Scientist: The starting design is an antibody Fv against a pyridoxamine 5'-phosphate oxidase N-terminal domain-containing protein.

The target sequence is: MNEVVKFLQENPVQYLATVGCDGKAKCHPFMFAGELGGKLWFCTNNQKDVYKDMQSNPNIEVSVSSPAYAWIRLSGEAVFENNMDAKKMCIQNPIVKGQYGDATNPIFEVFYLKNAHAVIADFSGNPPKEYNL

The starting Fv is: VH: EVQLVQSGAEVKKPGESLKISCKGSGYTFTDFLIGWVRQMPGKGLEWMGIILPGNSFTRYSPSFQGQVTISADKSITTAYLQWSSLKASDTAMYYCARWLASVVTLRYDLWGQGTLVTVSS VL: DIVMTQTPLSSPVTLGQPASISCRSSQSLRDNNVLTFLSWLQQRPGQPPRLLIYEASNRASGVPDRFSGSGAGTDFTLKISRVEAEDVGVYYCMQLYDEPYTFGGGTKVEIK

The two are predicted to dock like this:
């Protein structure tokens, strides 16, 4: 958990893959919001295609590389929840606050990953590190 | 061309109402927020507030809360700033600016040309 | 509210010489030690503000490389390595960390 959170926080320009409503692969710029209650939280706008995709099929994967060419693949099922503590945590980020203002904005949605699995890999020759979350 | 075009200069008397406009073009208007900034004559810049045109969710600087109304009409890609009763102290240049929020940045990346509002007896 | 203090108020500079503008915030503008929410704006005489630098050090599109920004936390600097006639105007720092968003008082750059 801590290594996964650290990697995501240190590499905020991420990409989140969805199964589109048309059944095709989609890839969206995205940012990890934080860890709360042992869960990995993200947020989005309920008017965006990425939200609609996740309503149709909650299976997603997040990927990002570090400057040293390590990378993460984080997969799971998006679970949207009207969780005010999670919303307040997410809104502390200046990018999120700037977009939505406060946690009561009706387009502001938060979700966590259920059954999350992470793989962190690099070119060291060592085996990838795996995490079931 | 990506641009914000503001309505023309206004000369008003105290107590009159006014609504000035900021039209966005060349981009998807509802994907960006629009902020308003005041510059009093010979002074610096003051953030007034911001609107998300997609659902009209609006936030104000405490200094301007209750003093102005920020609104938008997404069908004509236009944001508005309005006063119900102007004061002489409202004499200023007013700018709209497009708020770019991405996974890596927050910034006002595009500014309108400004609308001069003069309020005098 | 986050207070932004700019120095100097006026910076007369000989053409071709460097200029340096300081901005100090009343609190850190850095989140989780990754992003810094500080922009620099240029306002030429009679013109609207223009974005020069975002996130303390990144030049906006179309901004010449003679402009550079630096700093972290609370202390920030905008440098112009060789001032040109077109650089005359007022420069503002702006914090985007927390609402209400606030500006420095401005620094007037002029050719002497």
């Amino acid at each position: 958990m801590n290594e996964v959170v650290k990697f995501l926080q240190e590499n905020p320009v991420q990409y989140l893959a969805t199964v589109g409503c048309d059944g095709k692969a989609k890839c969206h710029p995205f940012m990890f919001a934080g860890e709360l209650g042992g869960k990995l939280w993200f947020c989005t706008n309920n008017q965006k295609d990425v939200y609609k995709d996740m309503q149709s099929n909650p299976n997603i994967e997040v990927s990002v590389s570090s400057p040293a060419y390590a990378w993460i693949r984080l997969s799971g099922e998006a679970v949207f929840e009207n969780n005010m503590d999670a919303k307040k945590m997410c809104i502390q980020n200046p990018i999120v606050k700037g977009q939505y203002g406060d946690a009561t904005n009706p387009i502001f949605e938060v979700f966590y990953l259920k059954n999350a699995h992470a793989v962190i890999a690099d070119f060291s020759g060592n085996p990838p590190k795996e995490y079931n979350l | 061309e990506v641009q914000l075009v503001q309505s023309g200069a206004e000369v008003k008397k105290p107590g009159e109402s006014l609504k000035i406009s900021c039209k966005g073009s060349g981009y998807t208007f509802t994907d960006f927020l629009i902020g308003w900034v005041r510059q009093m004559p010979g002074k610096g810049l003051e953030w007034m507030g911001i609107i998300l045109p997609g659902n009209s969710f609006t936030r104000y600087s405490p200094s301007f809360q209750g003093q102005v109304t920020i609104s938008a009409d997404k069908s004509i890609t236009t944001a508005y700033l309005q006063w119900s009763s102007l004061k002489a102290s409202d004499t200023a240049m007013y700018y709209c600016a497009r708020w770019l929020a991405s996974v890596v940045t927050l910034r006002y990346d595009l500014w309108g040309q400004g609308t001069l509002v003069t309020v005098s007896s | 509210d986050i207070v932004m203090t700019q120095t100097p108020l006026s910076s007369p500079v000989t053409l071709g010489q460097p200029a340096s503008i300081s901005c100090r915030s009343s609190q850190s503008l850095r989140d989780n030690n990754v992003l810094t929410f500080l922009s620099w704006l240029q306002q030429r005489p009679g013109q609207p503000p223009r974005l020069l630098i975002y996130e303390a050090s990144n030049r906006a599109s179309g901004v010449p490389d003679r402009f550079s920004g630096s700093g972290a936390g609370t202390d920030f600097t905008l440098k112009i390595s060789r001032v040109e006639a077109e650089d005359v105007g007022v420069y503002y720092c702006m914090q985007l960390y927390d609402e209400p968003y606030t500006f420095g008082g401005g620094t007037k750059v002029e050719i002497k």

How does it sit, numbering each chain sequentially?

Colleague: All the structures and outcomes here are computed, and none is confirmed by experiment. VL F37, VL Y97 and VH L106 gather around target P94, and VL D98 forms a salt bridge with target K97. VH W99 rests against target G98, while VH R59 hydrogen-bonds to the target backbone at K97 and G98. On one flank, VH N55 and F57 meet target N105. On the other, VH V103, VH V104 and VL V34 together cover target P12, V13 and P29 to M31.

Scientist: The first round is VH L52R, in CDR-H2, where the leucine only grazes target Q99 and I107. Does it weaken predicted binding?

Colleague: No, it strengthens it in the model, and this variant becomes the template, the best design so far. The arginine hydrogen-bonds to both the backbone and side chain of target Q99 and lies against target I107. VH A101 also gains a backbone hydrogen bond to that glutamine. A long hydrogen-bond donor probably suits this polar spot better than leucine.

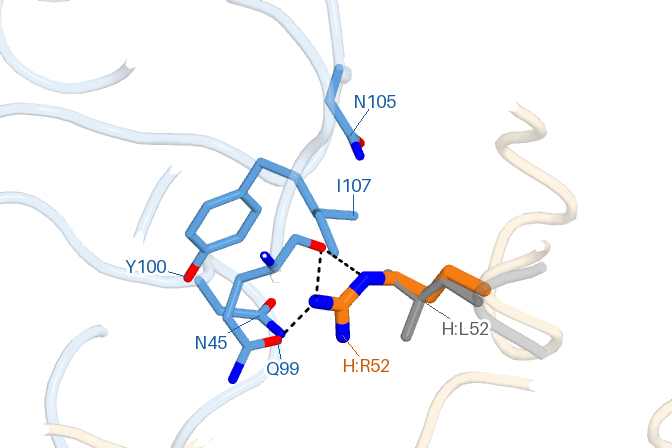
VH L52R, with the old side chain gray, the new one orange, and target residues including Q99 and I107 blue. The close-ups each come from a single predicted structure, whose polar contacts are dashed; the text goes by what most predictions agree on, which may be fewer bonds.

Scientist: VH L106H replaces a CDR-H3 leucine nestled against target P94, I95 and G98. Is it expected to lose or gain affinity relative to the template?

Colleague: It loses a great deal of predicted affinity, so the leucine stays. Histidine only skims those residues, and VH W99 loses a hydrogen bond to the backbone of target G98. A flat, polar ring seems a poor match for this nonpolar stretch of helix.

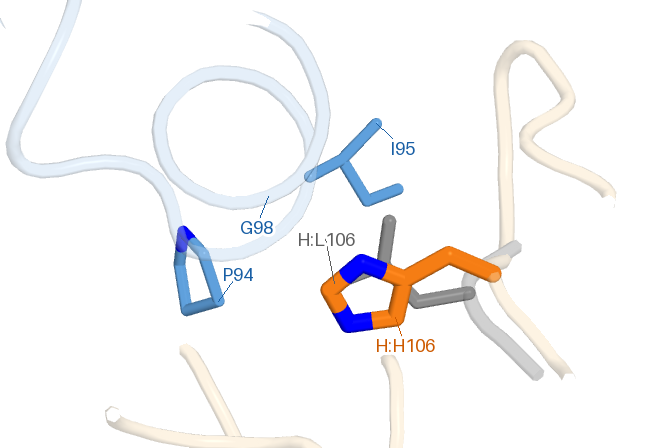
VH L106H beside target P94, I95 and G98.

Scientist: VH F57, in CDR-H2, lies across target D102, N105 and P106. Rate VH F57D as positive, negative or null for predicted affinity.

Colleague: Null, most likely, and the template stands. The aspartate hydrogen-bonds to target N105, while VH R59 loses its bond to the backbone of target K97. The new polar contact may roughly offset what is lost.

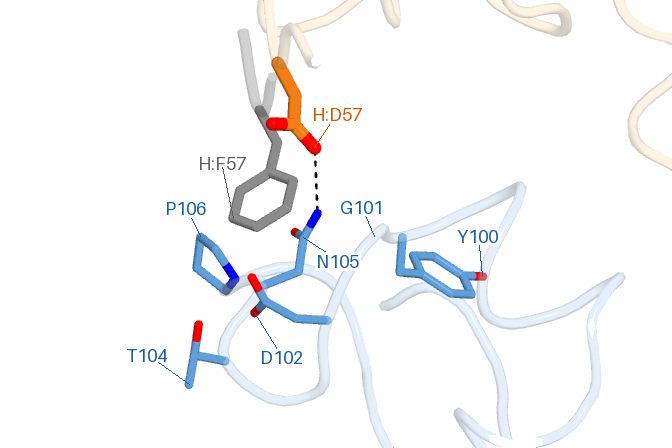
VH F57D with target D102, N105 and P106.

Scientist: VL D31, in CDR-L1, sits against target P94. Tell me plainly whether VL D31Y helps or harms binding.

Colleague: It helps, by the prediction, and joins the template. The tyrosine covers target N93 as well as P94, and a broad ring plausibly fits against proline better than a short, charged side chain. Elsewhere, target Q99 gains a hydrogen bond from the VH S102 backbone and loses those from VH A101 and, at its side chain, from VH R52.

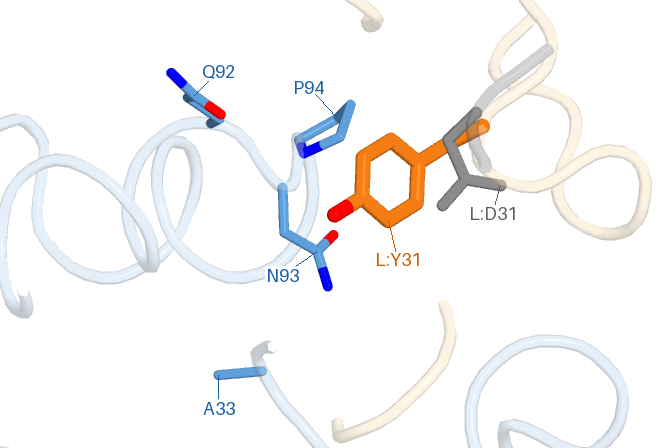
VL D31Y near target Q92, N93 and P94.

Scientist: VL F37G removes a CDR-L1 ring that presses on target P94 and I95. Does it leave binding unchanged?

Colleague: No, modelled binding goes down sharply, and the phenylalanine is kept. Glycine makes no lasting contact with the target. VL L35 now reaches target I95, but that apparently cannot replace the ring's hydrophobic surface.

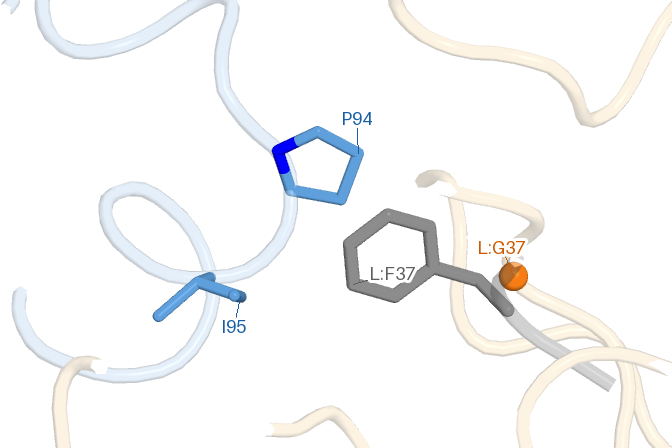
VL F37G beside target P94 and I95.

Scientist: VL Y101, in CDR-L3, just brushes target G98. Would VL Y101Q compromise the hold on the target?

Colleague: Unlikely; the predicted hold stays about the same, and the template is unchanged. The glutamine has no persistent target contact, which suggests that the tyrosine's light touch contributes little.

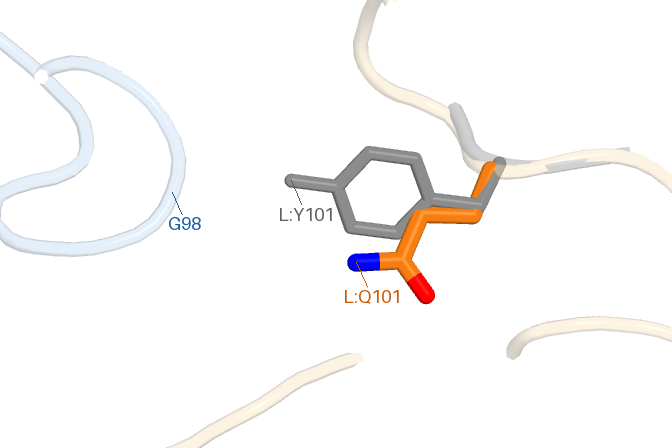
VL Y101Q with target G98.

Scientist: VH L33, in CDR-H1, has only a glancing contact with target G98 and Q99. Does VH L33I weaken binding?

Colleague: Yes, it is predicted to, so the leucine remains. Isoleucine touches the same residues just as lightly, but CDR-H2 contacts shift. VH N55 loses its hydrogen bond to target N105, and VH R59 trades its bond to the target K97 backbone for a salt bridge with target D102. Branching nearer the backbone may disturb that neighbouring loop.

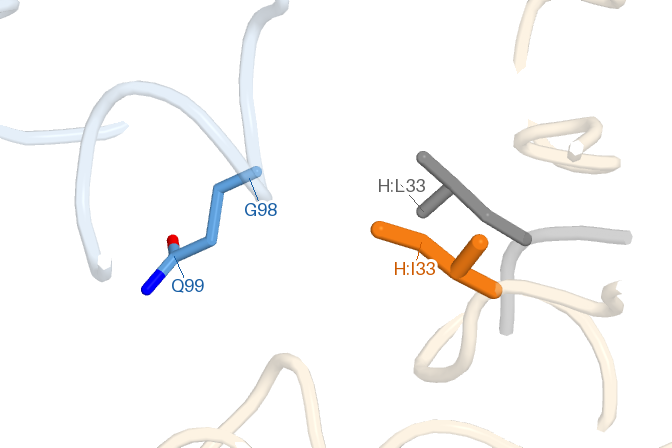
VH L33I near target G98 and Q99.

Scientist: VH V103, in CDR-H3, leans on target P29. Does VH V103N lose or gain affinity against the template?

Colleague: Neither, as computed, so the valine carries on. Asparagine makes faint contacts with target P29 to M31, K48, I95 and Q99. VH V104 moves onto target P29 and F30, which may compensate.

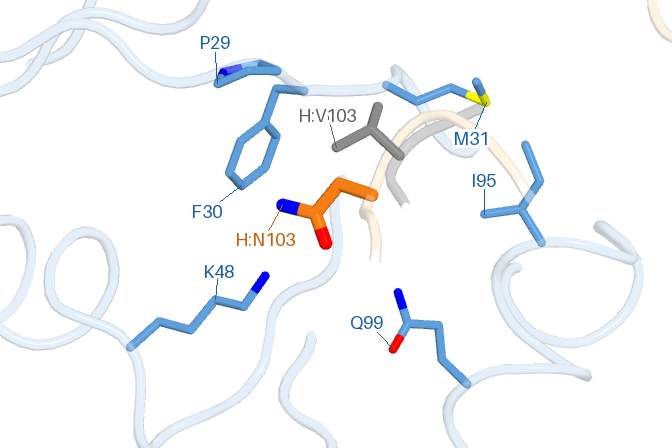
VH V103N among target P29, F30, M31, K48, I95 and Q99.

Scientist: VL Y31F takes the hydroxyl off the ring covering target N93 and P94. Is that positive, negative or null for predicted affinity?

Colleague: Most likely null, and the template keeps tyrosine. Phenylalanine covers the same pair and also target Q92, so the ring appears to matter and the hydroxyl to be dispensable.

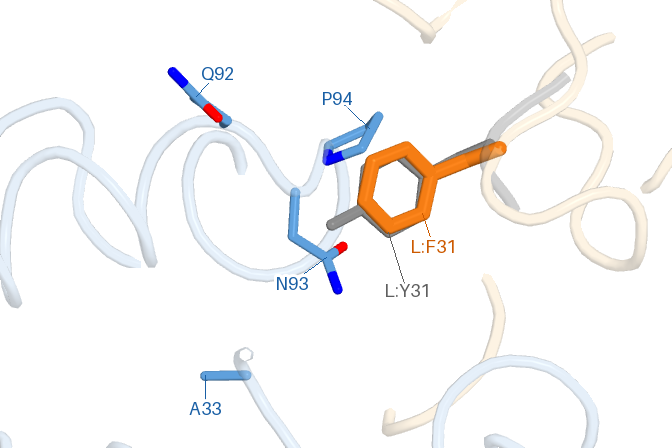
VL Y31F beside target Q92, N93 and P94.

Scientist: VL Y31T swaps that tyrosine on target N93 and P94 for a small, branched residue. Plainly, does it help or harm?

Colleague: It harms predicted binding and is not carried forward. Threonine reaches only target P94, and VL V34 loses contact with target P12. It is probably too short to span the surface that a ring covers.

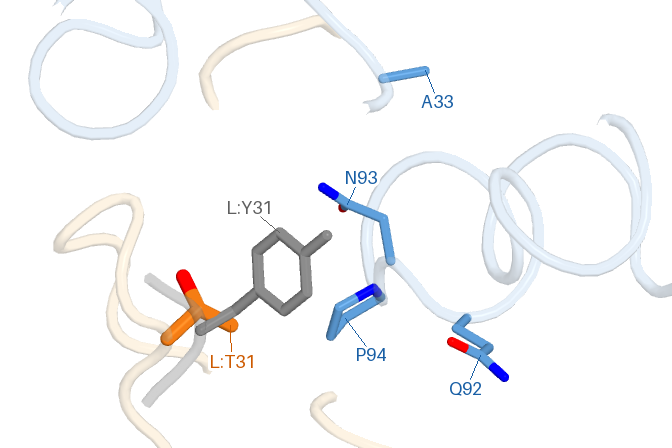
VL Y31T with target Q92, N93 and P94.

Scientist: This round pairs VH F57D with VH S102G. The phenylalanine rests on target N105 and P106, and the CDR-H3 serine's backbone hydrogen-bonds to target Q99. Do the mutations leave binding unchanged?

Colleague: No, predicted binding goes up, and both enter the template. VH D57 hydrogen-bonds to target N105, and VH G102 grazes target I95. VH R52 regains its bond to the side chain of target Q99, which VH W99 now contacts too, although VH N55 and R59 lose bonds to target N105 and K97, respectively. Glycine may let CDR-H3 settle more comfortably. VH F57D alone is neutral on an earlier template, but VH S102G has no round to itself, so the credit belongs to the pair.

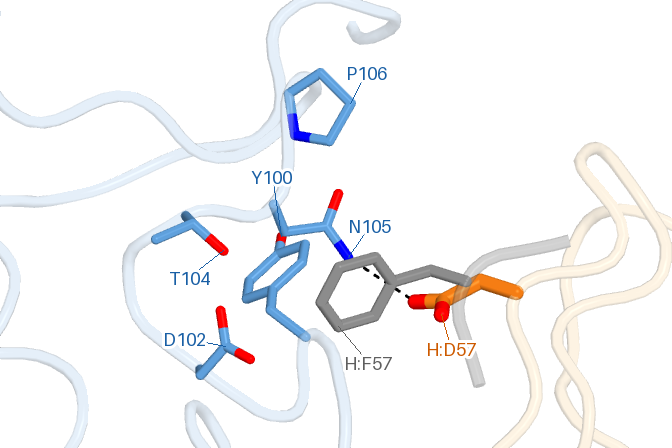
VH F57D near target D102, N105 and P106.

Scientist: In this template, VL Y31 spans target Q92, N93 and P94. Would VL Y31S compromise the hold?

Colleague: Yes, the predicted hold is far weaker, and tyrosine stays. The variant cannot be placed reliably on the target, so there are no new contacts to describe. Losing the ring is a likely cause, though the size of the drop is unexplained.

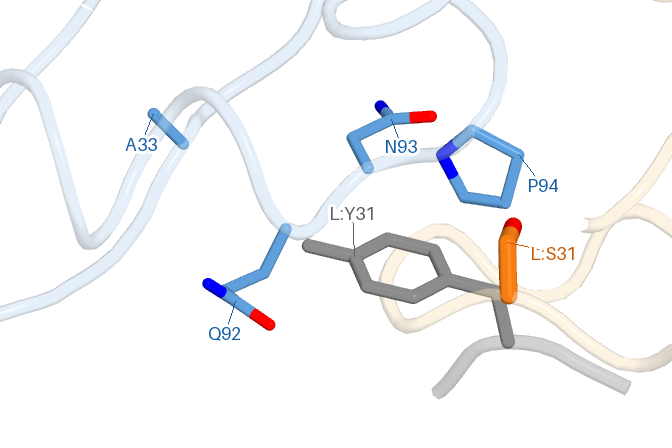
VL Y31S laid onto the earlier design's pose, with target Q92, N93 and P94.

Scientist: VL E99K reverses a charge in CDR-L3, where the glutamate scarcely meets target G98. Does it weaken binding?

Colleague: Yes, in the model it does, so the glutamate is retained. Lysine lies against target G98 and hydrogen-bonds to its backbone. VH R59 loses its own bond there and turns to target Y100 and D102. The two positive side chains may compete for one backbone oxygen, so a new hydrogen bond need not be a net gain.

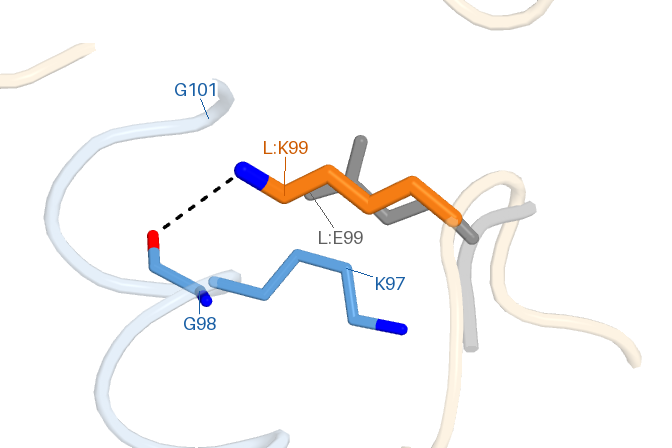
VL E99K beside target K97, G98 and G101.

Scientist: VH R52N comes together with VL Y31Q. The arginine bonds to target Q99 and lies on I107, while the tyrosine covers target Q92 to P94. Does this variant lose or gain affinity?

Colleague: It loses predicted affinity heavily, and neither mutation is kept. No trustworthy arrangement of the complex emerges. Shortening the arginine and removing the ring could each hurt, but their shares cannot be separated.

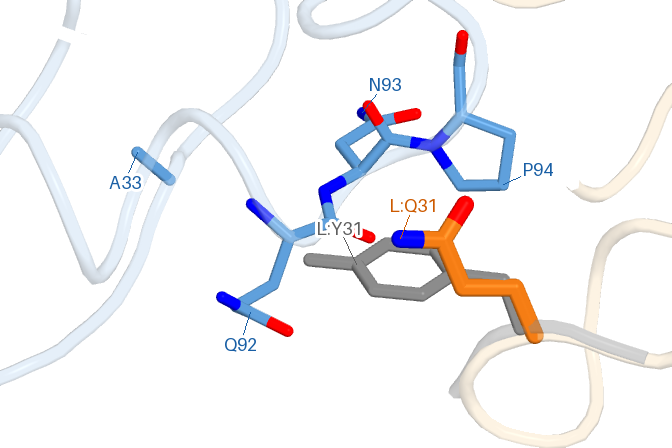
VL Y31Q overlaid on the earlier design's pose, with target Q92, N93 and P94.

Scientist: VL Y31D puts the starting aspartate back in place of the ring over target Q92 to P94. How does it rate for predicted affinity?

Colleague: Negative, most likely, and the template stands. Aspartate hydrogen-bonds to target N93, but the ring's packing is gone, and VH W99 loses its contacts with target G98 and Q99. A polar bond seems an inadequate substitute for broad coverage here.

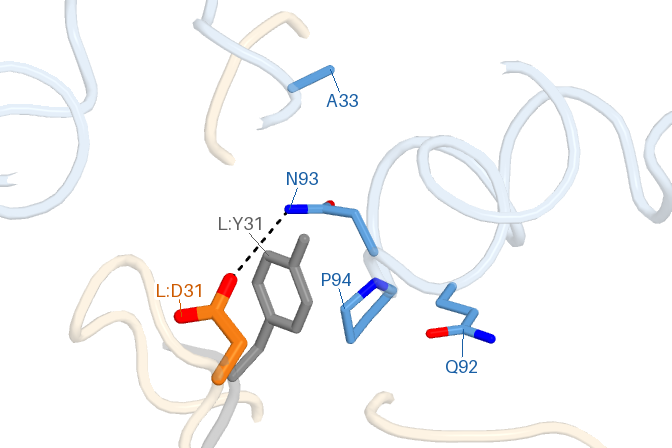
VL Y31D near target Q92, N93 and P94.

Scientist: Which design ranks highest overall?

Colleague: The one carrying VH L52R, F57D and S102G with VL D31Y. Its predicted binding is far better than the starting design's, and its interface is modelled with confidence.

Its sequence is: VH: EVQLVQSGAEVKKPGESLKISCKGSGYTFTDFLIGWVRQMPGKGLEWMGIIRPGNSDTRYSPSFQGQVTISADKSITTAYLQWSSLKASDTAMYYCARWLAGVVTLRYDLWGQGTLVTVSS VL: DIVMTQTPLSSPVTLGQPASISCRSSQSLRYNNVLTFLSWLQQRPGQPPRLLIYEASNRASGVPDRFSGSGAGTDFTLKISRVEAEDVGVYYCMQLYDEPYTFGGGTKVEIK

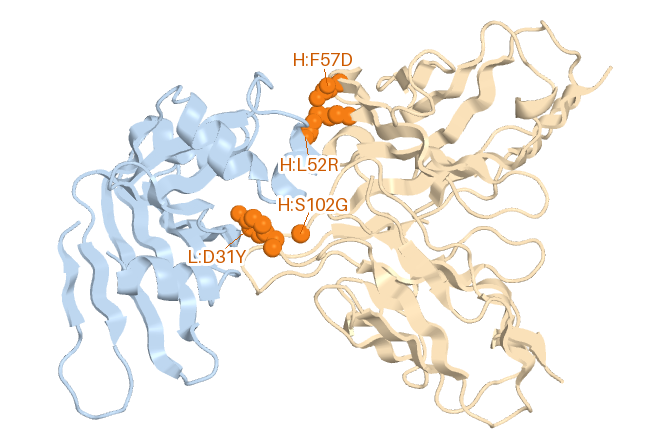
The whole final complex, with the target pale blue, the binder pale orange, and side chains that differ from the start as orange spheres.

Scientist: What does this target want from a binder?

Colleague: The predictions favor broad, largely nonpolar cover around target P94 and I95: tyrosine or phenylalanine at VL 31, phenylalanine at VL 37 and leucine at VH 106. Target Q99 suits a long hydrogen-bond donor, arginine at VH 52, and the pairing of VH D57 with G102 is also favored. VH W99 and R59 at target G98, and the salt bridge from VL D98 to target K97, round out the modelled core, though no mutation tests them directly.

VH 103 and VL 101 each tolerate the polar replacement tried. The predictions argue against small or polar substitutes for the rings and leucine around target P94, against isoleucine at VH 33, and against a lysine at VL 99 that may draw target G98 away from VH R59.